Antibody mutations against a DUF86 domain-containing protein

The target is a DUF86 domain-containing protein from Myxococcota: MVDSHLVEQRLASIRDRLARIDATLPPDRRAFLADRTIQEVVAFNLFLAFQEALDLAAHLIADAGWELPTTAREHFEVLERHAVLSPHVARSMAGCAGLRNLIAHTYGSVDLARLHDELPLGRDALLAFSAEIAAASGPTR

The starting antibody Fv, with heavy (H:) and light (L:) chains each numbered sequentially, is: VH: QVQLQQSGPELVRPGVSVKISCKGSGYTFTSSLMHWVKQSHAESLEWIGVILPKAGLTNYNQKFKDKATMTVDISSSTAYLELARLTSEDSAIYYCARQLDLLSPFDYWGQGTLVTVSS VL: DIVMTQTPKFLLVSAGDKVTITCKASQSVEDFLTWYQQKPGQSPKLLIYYASNRYAGVPDRFTGSGYGTDFTFTISTVQAEDLAVYFCQQIFFKQLTFGGGTKVEIK

Computed backbone of the complex, before any changes:
């Protein structure tokens, strides 16, 4: 059994990152597109939240002795195959790999309108991932 | 021409703090990320963390979160690394390094700042 | 943390020799693997990024390959100015890590 205290700490880190996004995100798209600082806060925290989820997935897979993934997307597919994640959440997290690539880009060409438009899907995926990981880790204490 | 110019060597006693600087020039300072790296000896590089200059956001290597504090001064295009409560284990060369985008390599490095903690 | 293991630790070679350095990641980092060169008294310099892409101005004798966990760095015909320590680095995970370095010395 994985150390449930370590899992809870990592899940809290994800929630803290998402909370920072929520505290910064303006009510509309135009305000987001006009403010570089808001864009950086959102992009950076979303990236790190995803990276935390990826690190946690990699840890769980290695600890269980399951097949080691070769891509970011495959981490969530392995967790689905072992019934840690539902098919819907695994597909949503695989979509976050695409959002990660949108955030990580070569030289200043981030599609910021798309980042804003896809942010709710990324946030919802990370929250759902967190809930299912918590449930699969057994009773919290 | 991109340059990262670091402050000079520091010789300090145990228990004090030191703050070293890294001035970026030849590019828009707020359009990239700044990393700090520790080199304890020729075959040991350790990542300390990253700071986004405009928002001041950070991500630290867990090993350094209670040792290191990264800050920036945008008006002078200067990043800072503060090391607290120094011990002999903190004696090293400290580098700043630029990252253009997330998941990019470190394309430019400062010349390094030698910190020596005498016991 | 993801451990990056470089082998060998040391190479003593003659000019003209082929140098091969390996870097193994404890978990897959895809192709997010970087190679740096550090000559004596200098800061690290970027050579190879995304496992196989040569940075601008890097001579053709430097190559990299690999994906996932196993990476190879090669100097096809080593020259005297290639005396340095070589480091791999992964940038795939949240905590960035370097390999332990490989010192290349020329006879």
């Amino acid at each position: 059994m994985v150390d449930s205290h370590l899992v809870e700490q990592r899940l809290a880190s994800i929630r803290d990152r998402l909370a920072r996004i929520d505290a910064t995100l303006p009510p509309d798209r135009r305000a987001f597109l006009a403010d570089r600082t808001i864009q950086e806060v959102v992009a950076f925290n979303l990236f790190l939240a995803f990276q935390e989820a990826l690190d946690l997935a990699a840890h769980l897979i290695a600890d269980a002795g399951w097949e080691l993934p070769t891509t970011a997307r495959e981490h969530f597919e392995v967790l689905e195959r072992h019934a840690v994640l539902s098919p819907h959440v695994a597909r949503s997290m695989a979509g976050c790999a695409g959002l990660r690539n949108l955030i990580a880009h070569t030289y200043g060409s981030v599609d910021l309108a798309r980042l804003h438009d896809e942010l709710p899907l990324g946030r919802d995926a990370l929250l759902a991932f967190s809930a299912e990981i918590a449930a699969a880790s057994g009773p919290t204490r | 021409q991109v340059q990262l110019q670091q402050s000079g060597p520091e010789l300090v006693r145990p228990g004090v703090s030191v703050k070293i600087s890294c001035k970026g020039s030849g590019y828009t300072f707020t359009s990239s990320l700044m990393h700090w790296v520790k080199q304890s000896h020729a075959e040991s590089l350790e990542w300390i963390g990253v700071i986004l200059p405009k928002a001041g956001l950070t991500n630290y290597n867990q090993k350094f979160k209670d040792k290191a504090t990264m800050t920036v001064d945008i008006s002078s295009s200067t990043a800072y690394l503060e090391l607290a409560r120094l011990t002999s284990e903190d004696s090293a060369i400290y580098y700043c390094a630029r990252q253009l985008d997330l998941l990019s390599p470190f394309d430019y490095w400062g010349q390094g700042t030698l910190v020596t903690v005498s016991s | 943390d993801i451990v990056m293991t470089q082998t060998p630790k040391f190479l003593l070679v003659s000019a003209g020799d082929k140098v091969t350095i390996t870097c193994k990641a404890s978990q897959s980092v895809e192709d997010f693997l970087t190679w740096y060169q550090q000559k004596p008294g200098q800061s690290p310099k970027l050579l190879i990024y995304y496992a196989s892409n040569r940075y601008a101005g890097v001579p053709d004798r430097f190559t990299g390959s690999g994906y996932g966990t196993d990476f190879t760095f090669t100097i096809s015909t080593v020259q005297a100015e290639d005396l340095a320590v070589y480091f791999c680095q992964q940038i795939f995970f949240k905590q960035l890590t370097f390999g332990g370095g490989t010192k290349v010395e020329i006879k």

All structures and outcomes here are predictions from a structural model, and none has been measured.

1. L:F93E is predicted to impair binding severely and is dropped. In CDR-L3, L:F93 rests against L54, D55 and A58 (residues without a prefix are the target's). With glutamate, the model cannot place the antibody reliably. Losing a hydrophobic ring and putting a negative charge beside D55 are both plausible causes.

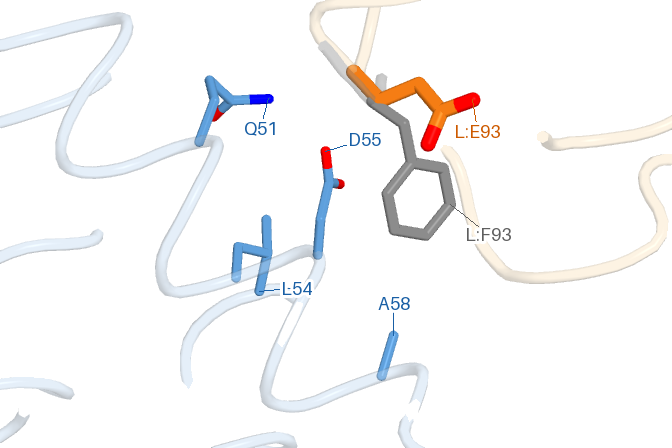
L:F93E near target L54, D55 and A58, with the old side chain gray, the new one orange and target residues blue. Throughout, dashed lines are the polar contacts of just the one model drawn; the discussion ignores those that don't recur across predictions.

2. H:K54M with H:L100F leaves predicted affinity about the same, and neither is kept. In CDR-H2, methionine trades the lysine's contact with R36 for one with T37. In CDR-H3, position H:100 only grazes Y107 with either side chain, so the ring adds little.

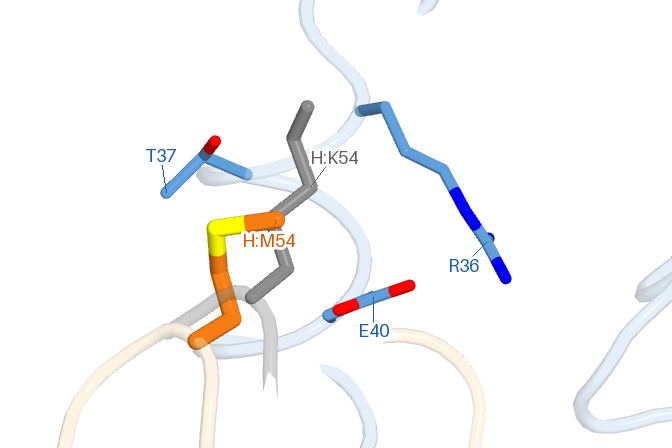
H:K54M beside target R36, T37 and E40.

3. H:A55H with L:E30T comes out far behind in the prediction and is discarded. The CDR-H2 histidine lies against T37, E40 and V41, which alanine hardly reaches, and hydrogen-bonds to E40. The CDR-L1 threonine still touches T71 but lacks the glutamate's hydrogen bond to the A72 backbone. That loss may outweigh the gains, though the two effects cannot be separated.

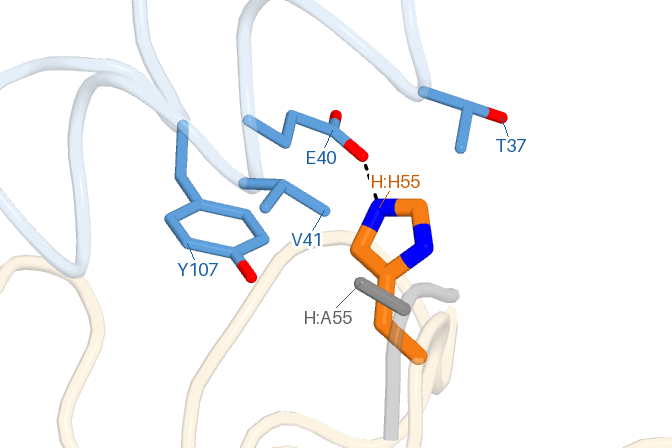
H:A55H among target T37, E40, V41 and Y107.

4. With H:S104Y and L:S28D, the modelled interaction gets much weaker, and both are dropped. Position H:104 has no stable target contact before or after. In CDR-L1, L:D28 bonds to the T70 backbone through its own backbone and touches T71. Meanwhile, L:E30 loses T71 and its bond to A72, and L:Q27 loses A58. A disturbed CDR-L1 may be the cost.

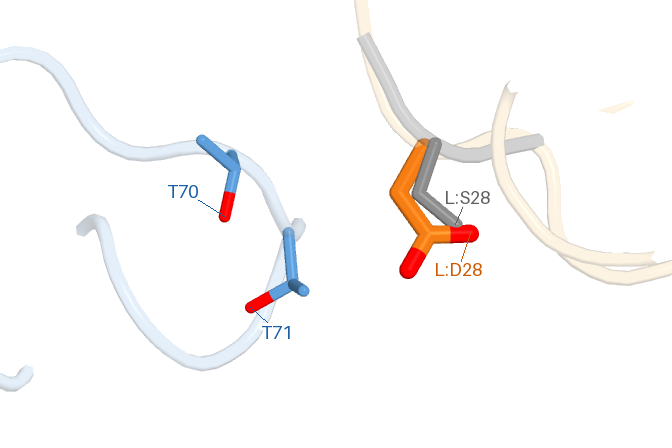
L:S28D by target T70 and T71, with the old binder superimposed on the new pose.

5. H:A55D with L:V29I decreases predicted affinity and is not kept. The aspartate touches V41, while position L:29 makes no lasting target contact in either form. H:K54 gains a salt bridge to E40, H:L33 reaches F44 and H:L57 reaches R20. These added contacts do not explain the decline.

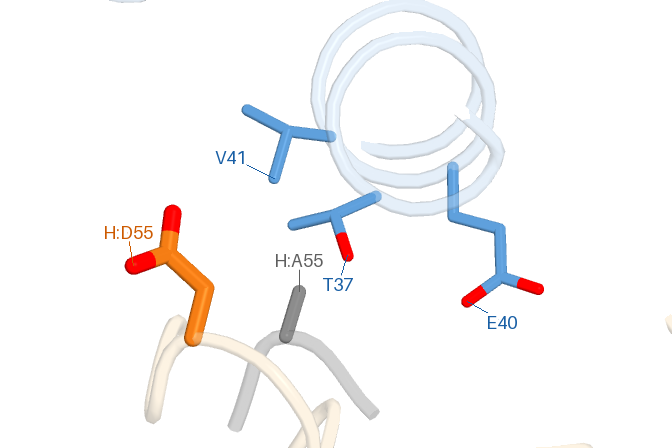
H:A55D next to target T37, E40 and V41.

6. H:L103Y with L:Q27F comes out about level in the prediction, so the working design stays. The tyrosine retains F47 and A104 and hydrogen-bonds to Q51 and R100, while L:F92 loses its backbone bond to R100. The phenylalanine extends from A58 to I61, A62, L68, P69 and H75. More contact does not necessarily mean higher predicted affinity.

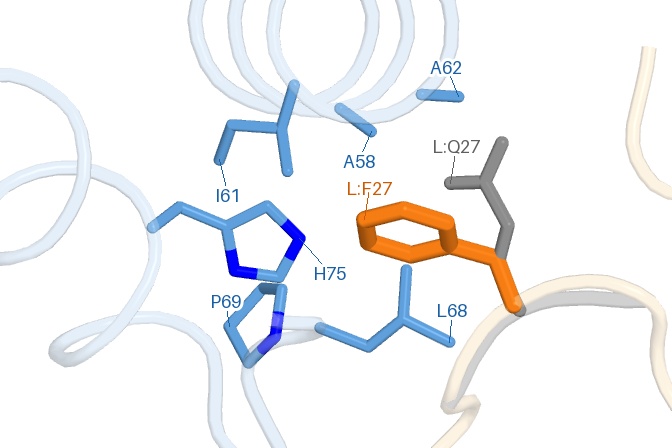
L:Q27F with target A58, I61, A62, L68, P69 and H75.

7. After H:N59W and H:L103S, predicted affinity decreases sharply, and the pair is rejected. Originally H:N59 touches L48, and H:L103 covers F47 and A104. The variant has no dependable placement. Tryptophan may crowd its site, serine may give up hydrophobic packing, or both.

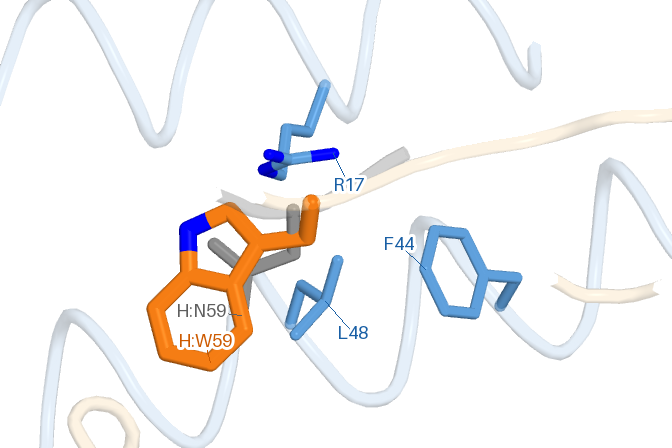
H:N59W near target R17, F44 and L48.

8. H:L57I makes little difference to predicted binding and is not adopted. The CDR-H2 leucine touches V41 and F44, whereas isoleucine keeps only F44, which H:L33 now also meets. The position appears to tolerate either hydrophobic shape.

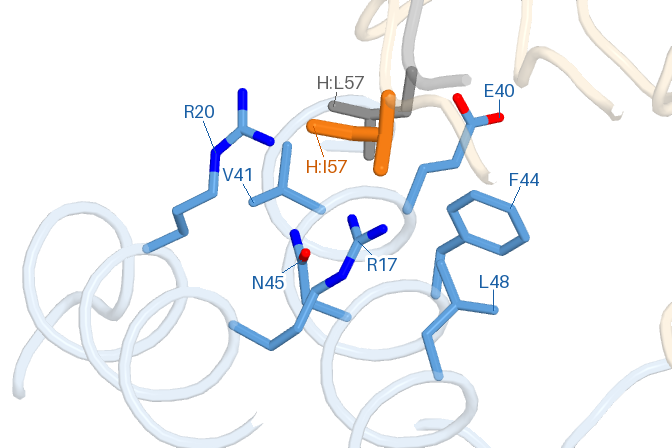
H:L57I with target V41, F44 and surrounding residues.

9. H:L52S is predicted to improve binding and becomes the working design. Like leucine, this CDR-H2 serine touches F44, but it also hydrogen-bonds to E40 and Y107. The H:K54 backbone gains a bond to E40, and H:L33 meets F44. A small polar residue probably lets the loop settle against the target helix.

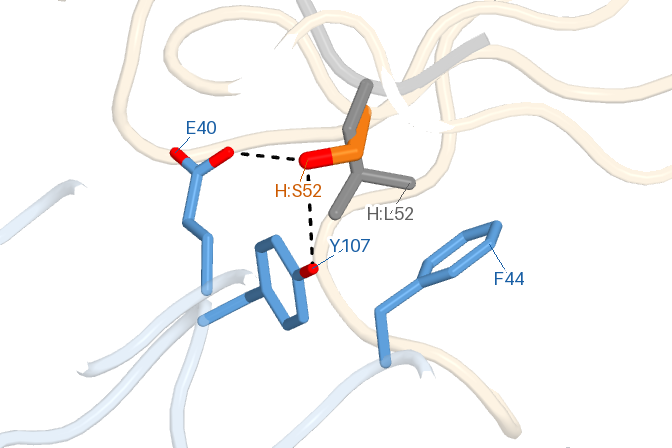
H:L52S beside target E40, F44 and Y107.

10. L:K94F comes out behind the new working design in the prediction and is dropped. The CDR-L3 phenylalanine preserves contact with L48 and Q51 and the backbone bond to D55, but loses the salt bridge to E52. Elsewhere, H:N59 gains a bond to R17. A bulky ring with no polar group may suit these acidic surroundings poorly.

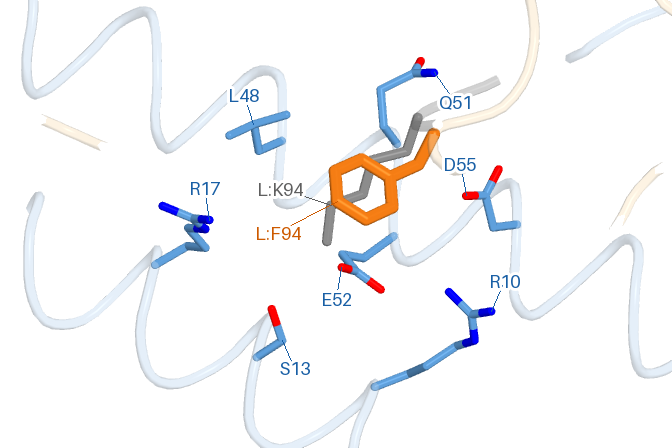
L:K94F near target L48, Q51, E52 and D55.

11. L:E30S makes the modelled interaction much weaker, so glutamate stays. It touches T71 and hydrogen-bonds to the A72 backbone, whereas serine yields no reliable complex. Serine is probably too short to make that bond. Designs 3 and 4 also lose it, but here the position is tested alone.

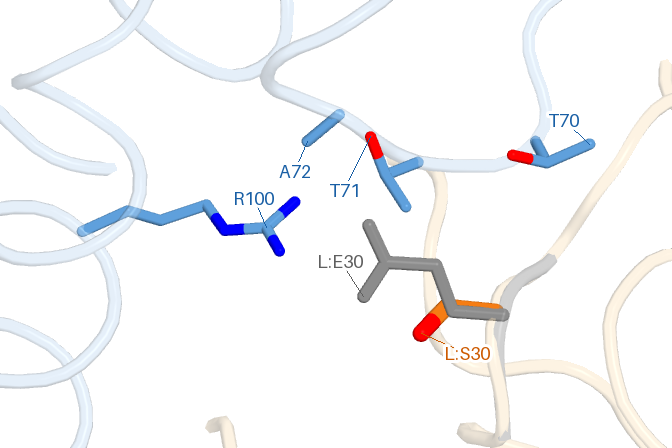
L:E30S by target T70, T71, A72 and R100, with the variant superimposed on the earlier pose.

12. H:L102H is predicted to impair binding greatly and is discarded. This CDR-H3 leucine sits among F44, F47, A104 and Y107, with a backbone-to-backbone bond to A104. With histidine, the antibody's position is uncertain. A polar ring is likely a poor match for this hydrophobic pocket.

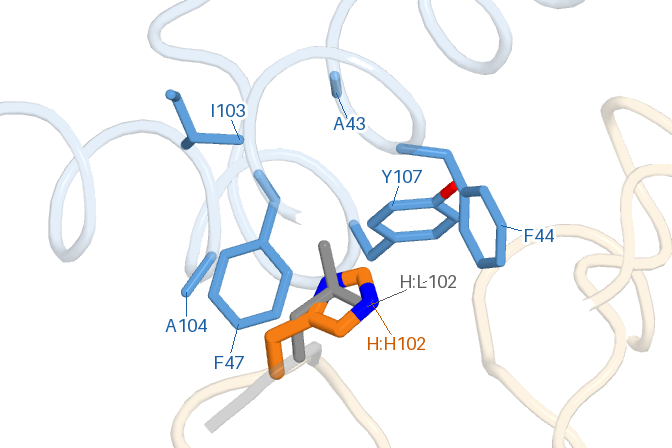
H:L102H among target F44, F47, A104 and Y107, with the variant superimposed on the earlier pose.

13. H:K54R with H:L102F falls far behind in the prediction, and the working design stands. The antibody docks differently: H:R54 meets P120 instead of R36 and E40, and H:F102 lies outside the pocket, against L99, E118, L121 and G122. This says little about how either side chain would fit the original site.

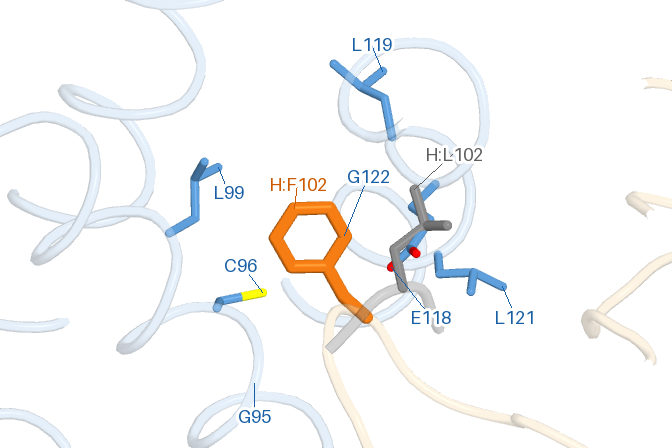
H:L102F near target L99, E118, L121 and G122, with the old binder superimposed on the new pose.

14. With H:S52A and H:L102D, predicted affinity decreases steeply, and neither is retained. No trustworthy pose emerges. Alanine lacks the hydroxyl for bonding to E40 and Y107, and aspartate would bring a charge into the hydrophobic pocket. Either could contribute.

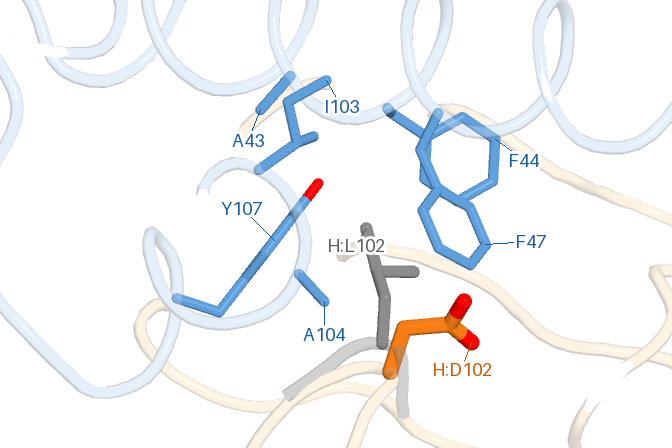
H:L102D among target F44, F47, A104 and Y107, with the variant superimposed on the earlier pose.

15. H:K54R with L:K94T increases predicted affinity, and both join H:L52S in the working design. Arginine keeps the backbone bond to E40 and packs against R36, T37 and E40, despite sharing R36's charge. Threonine gives up the E52 salt bridge but adds a side-chain hydrogen bond to D55 alongside the backbone one. The salt bridge is therefore dispensable here, although neither mutation can be credited alone.

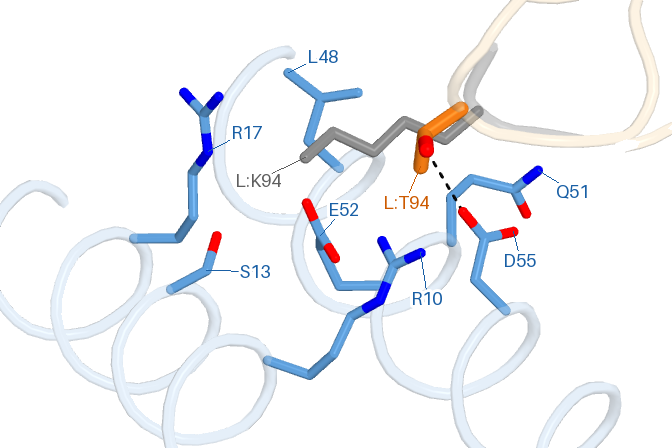
L:K94T near target L48, Q51, E52 and D55.

16. With H:N59S and H:L102F, the modelled interaction gets stronger, and both are carried forward. Serine still touches L48. Phenylalanine keeps F47 and exchanges A104 and Y107 for A43, F44 and V110, plausibly suiting the aromatic pocket. The L:F92 backbone bonds to R100, L:T94 trades packing for a bond to the Q51 backbone, and L:Q27 loses a bond to A58. Both mutations of design 13 are now present, so their effect evidently depends on the residues around them.

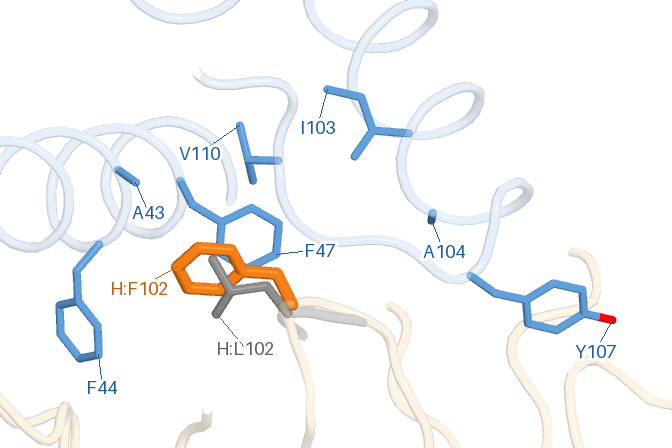
H:L102F among target A43, F44, F47 and V110.

17. H:L57V with L:F93Y is predicted to impair binding and is dropped. Valine keeps F44 but exchanges V41 for N45. Tyrosine keeps D55 and A58, adds L54 and hydrogen-bonds to H75. In CDR-H2, H:R54 swaps its backbone bond to E40 for a salt bridge, and H:S52 and H:P53 lose their packing against E40 as H:A55 gains it. This rearrangement may be the cost, but neither mutation is isolated.

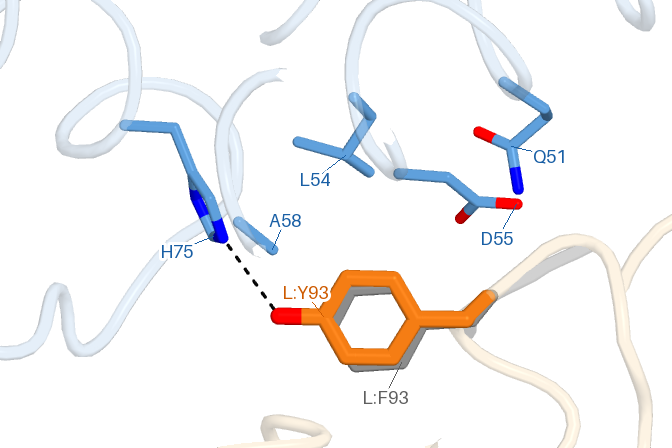
L:F93Y beside target L54, D55, A58 and H75.

Design 16 is the best overall and comes out far ahead of the start in the prediction. It carries H:L52S, H:K54R, H:N59S, H:L102F and L:K94T: VH: QVQLQQSGPELVRPGVSVKISCKGSGYTFTSSLMHWVKQSHAESLEWIGVISPRAGLTSYNQKFKDKATMTVDISSSTAYLELARLTSEDSAIYYCARQLDFLSPFDYWGQGTLVTVSS VL: DIVMTQTPKFLLVSAGDKVTITCKASQSVEDFLTWYQQKPGQSPKLLIYYASNRYAGVPDRFTGSGYGTDFTFTISTVQAEDLAVYFCQQIFFTQLTFGGGTKVEIK

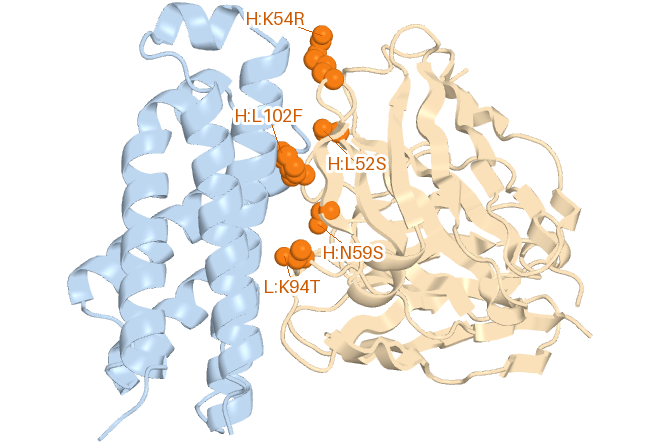
The final complex, with the target pale blue, the binder pale orange and side chains that differ from the start as orange spheres.

The predictions favor a hydrophobic center over target F44, F47 and A104. It is supplied by leucine or, in the final context, phenylalanine at H:102, a large residue such as leucine at H:103, and leucine or isoleucine at H:57. Beside it, they favor a small polar serine at H:52, with the CDR-H2 backbone bonding to E40. H:R54 and H:S59 fit this arrangement, though each is supported only as part of a pair.

On the light chain, the favored design keeps L:E30 reaching the A72 backbone, the rings of L:F92 and L:F93 against the helix bearing L54 and A58, and a polar residue at L:94 that can bond to E52 or D55. The predictions argue against shortening L:E30, an acid at L:93, a nonpolar ring at L:94, and polar or charged residues at H:102.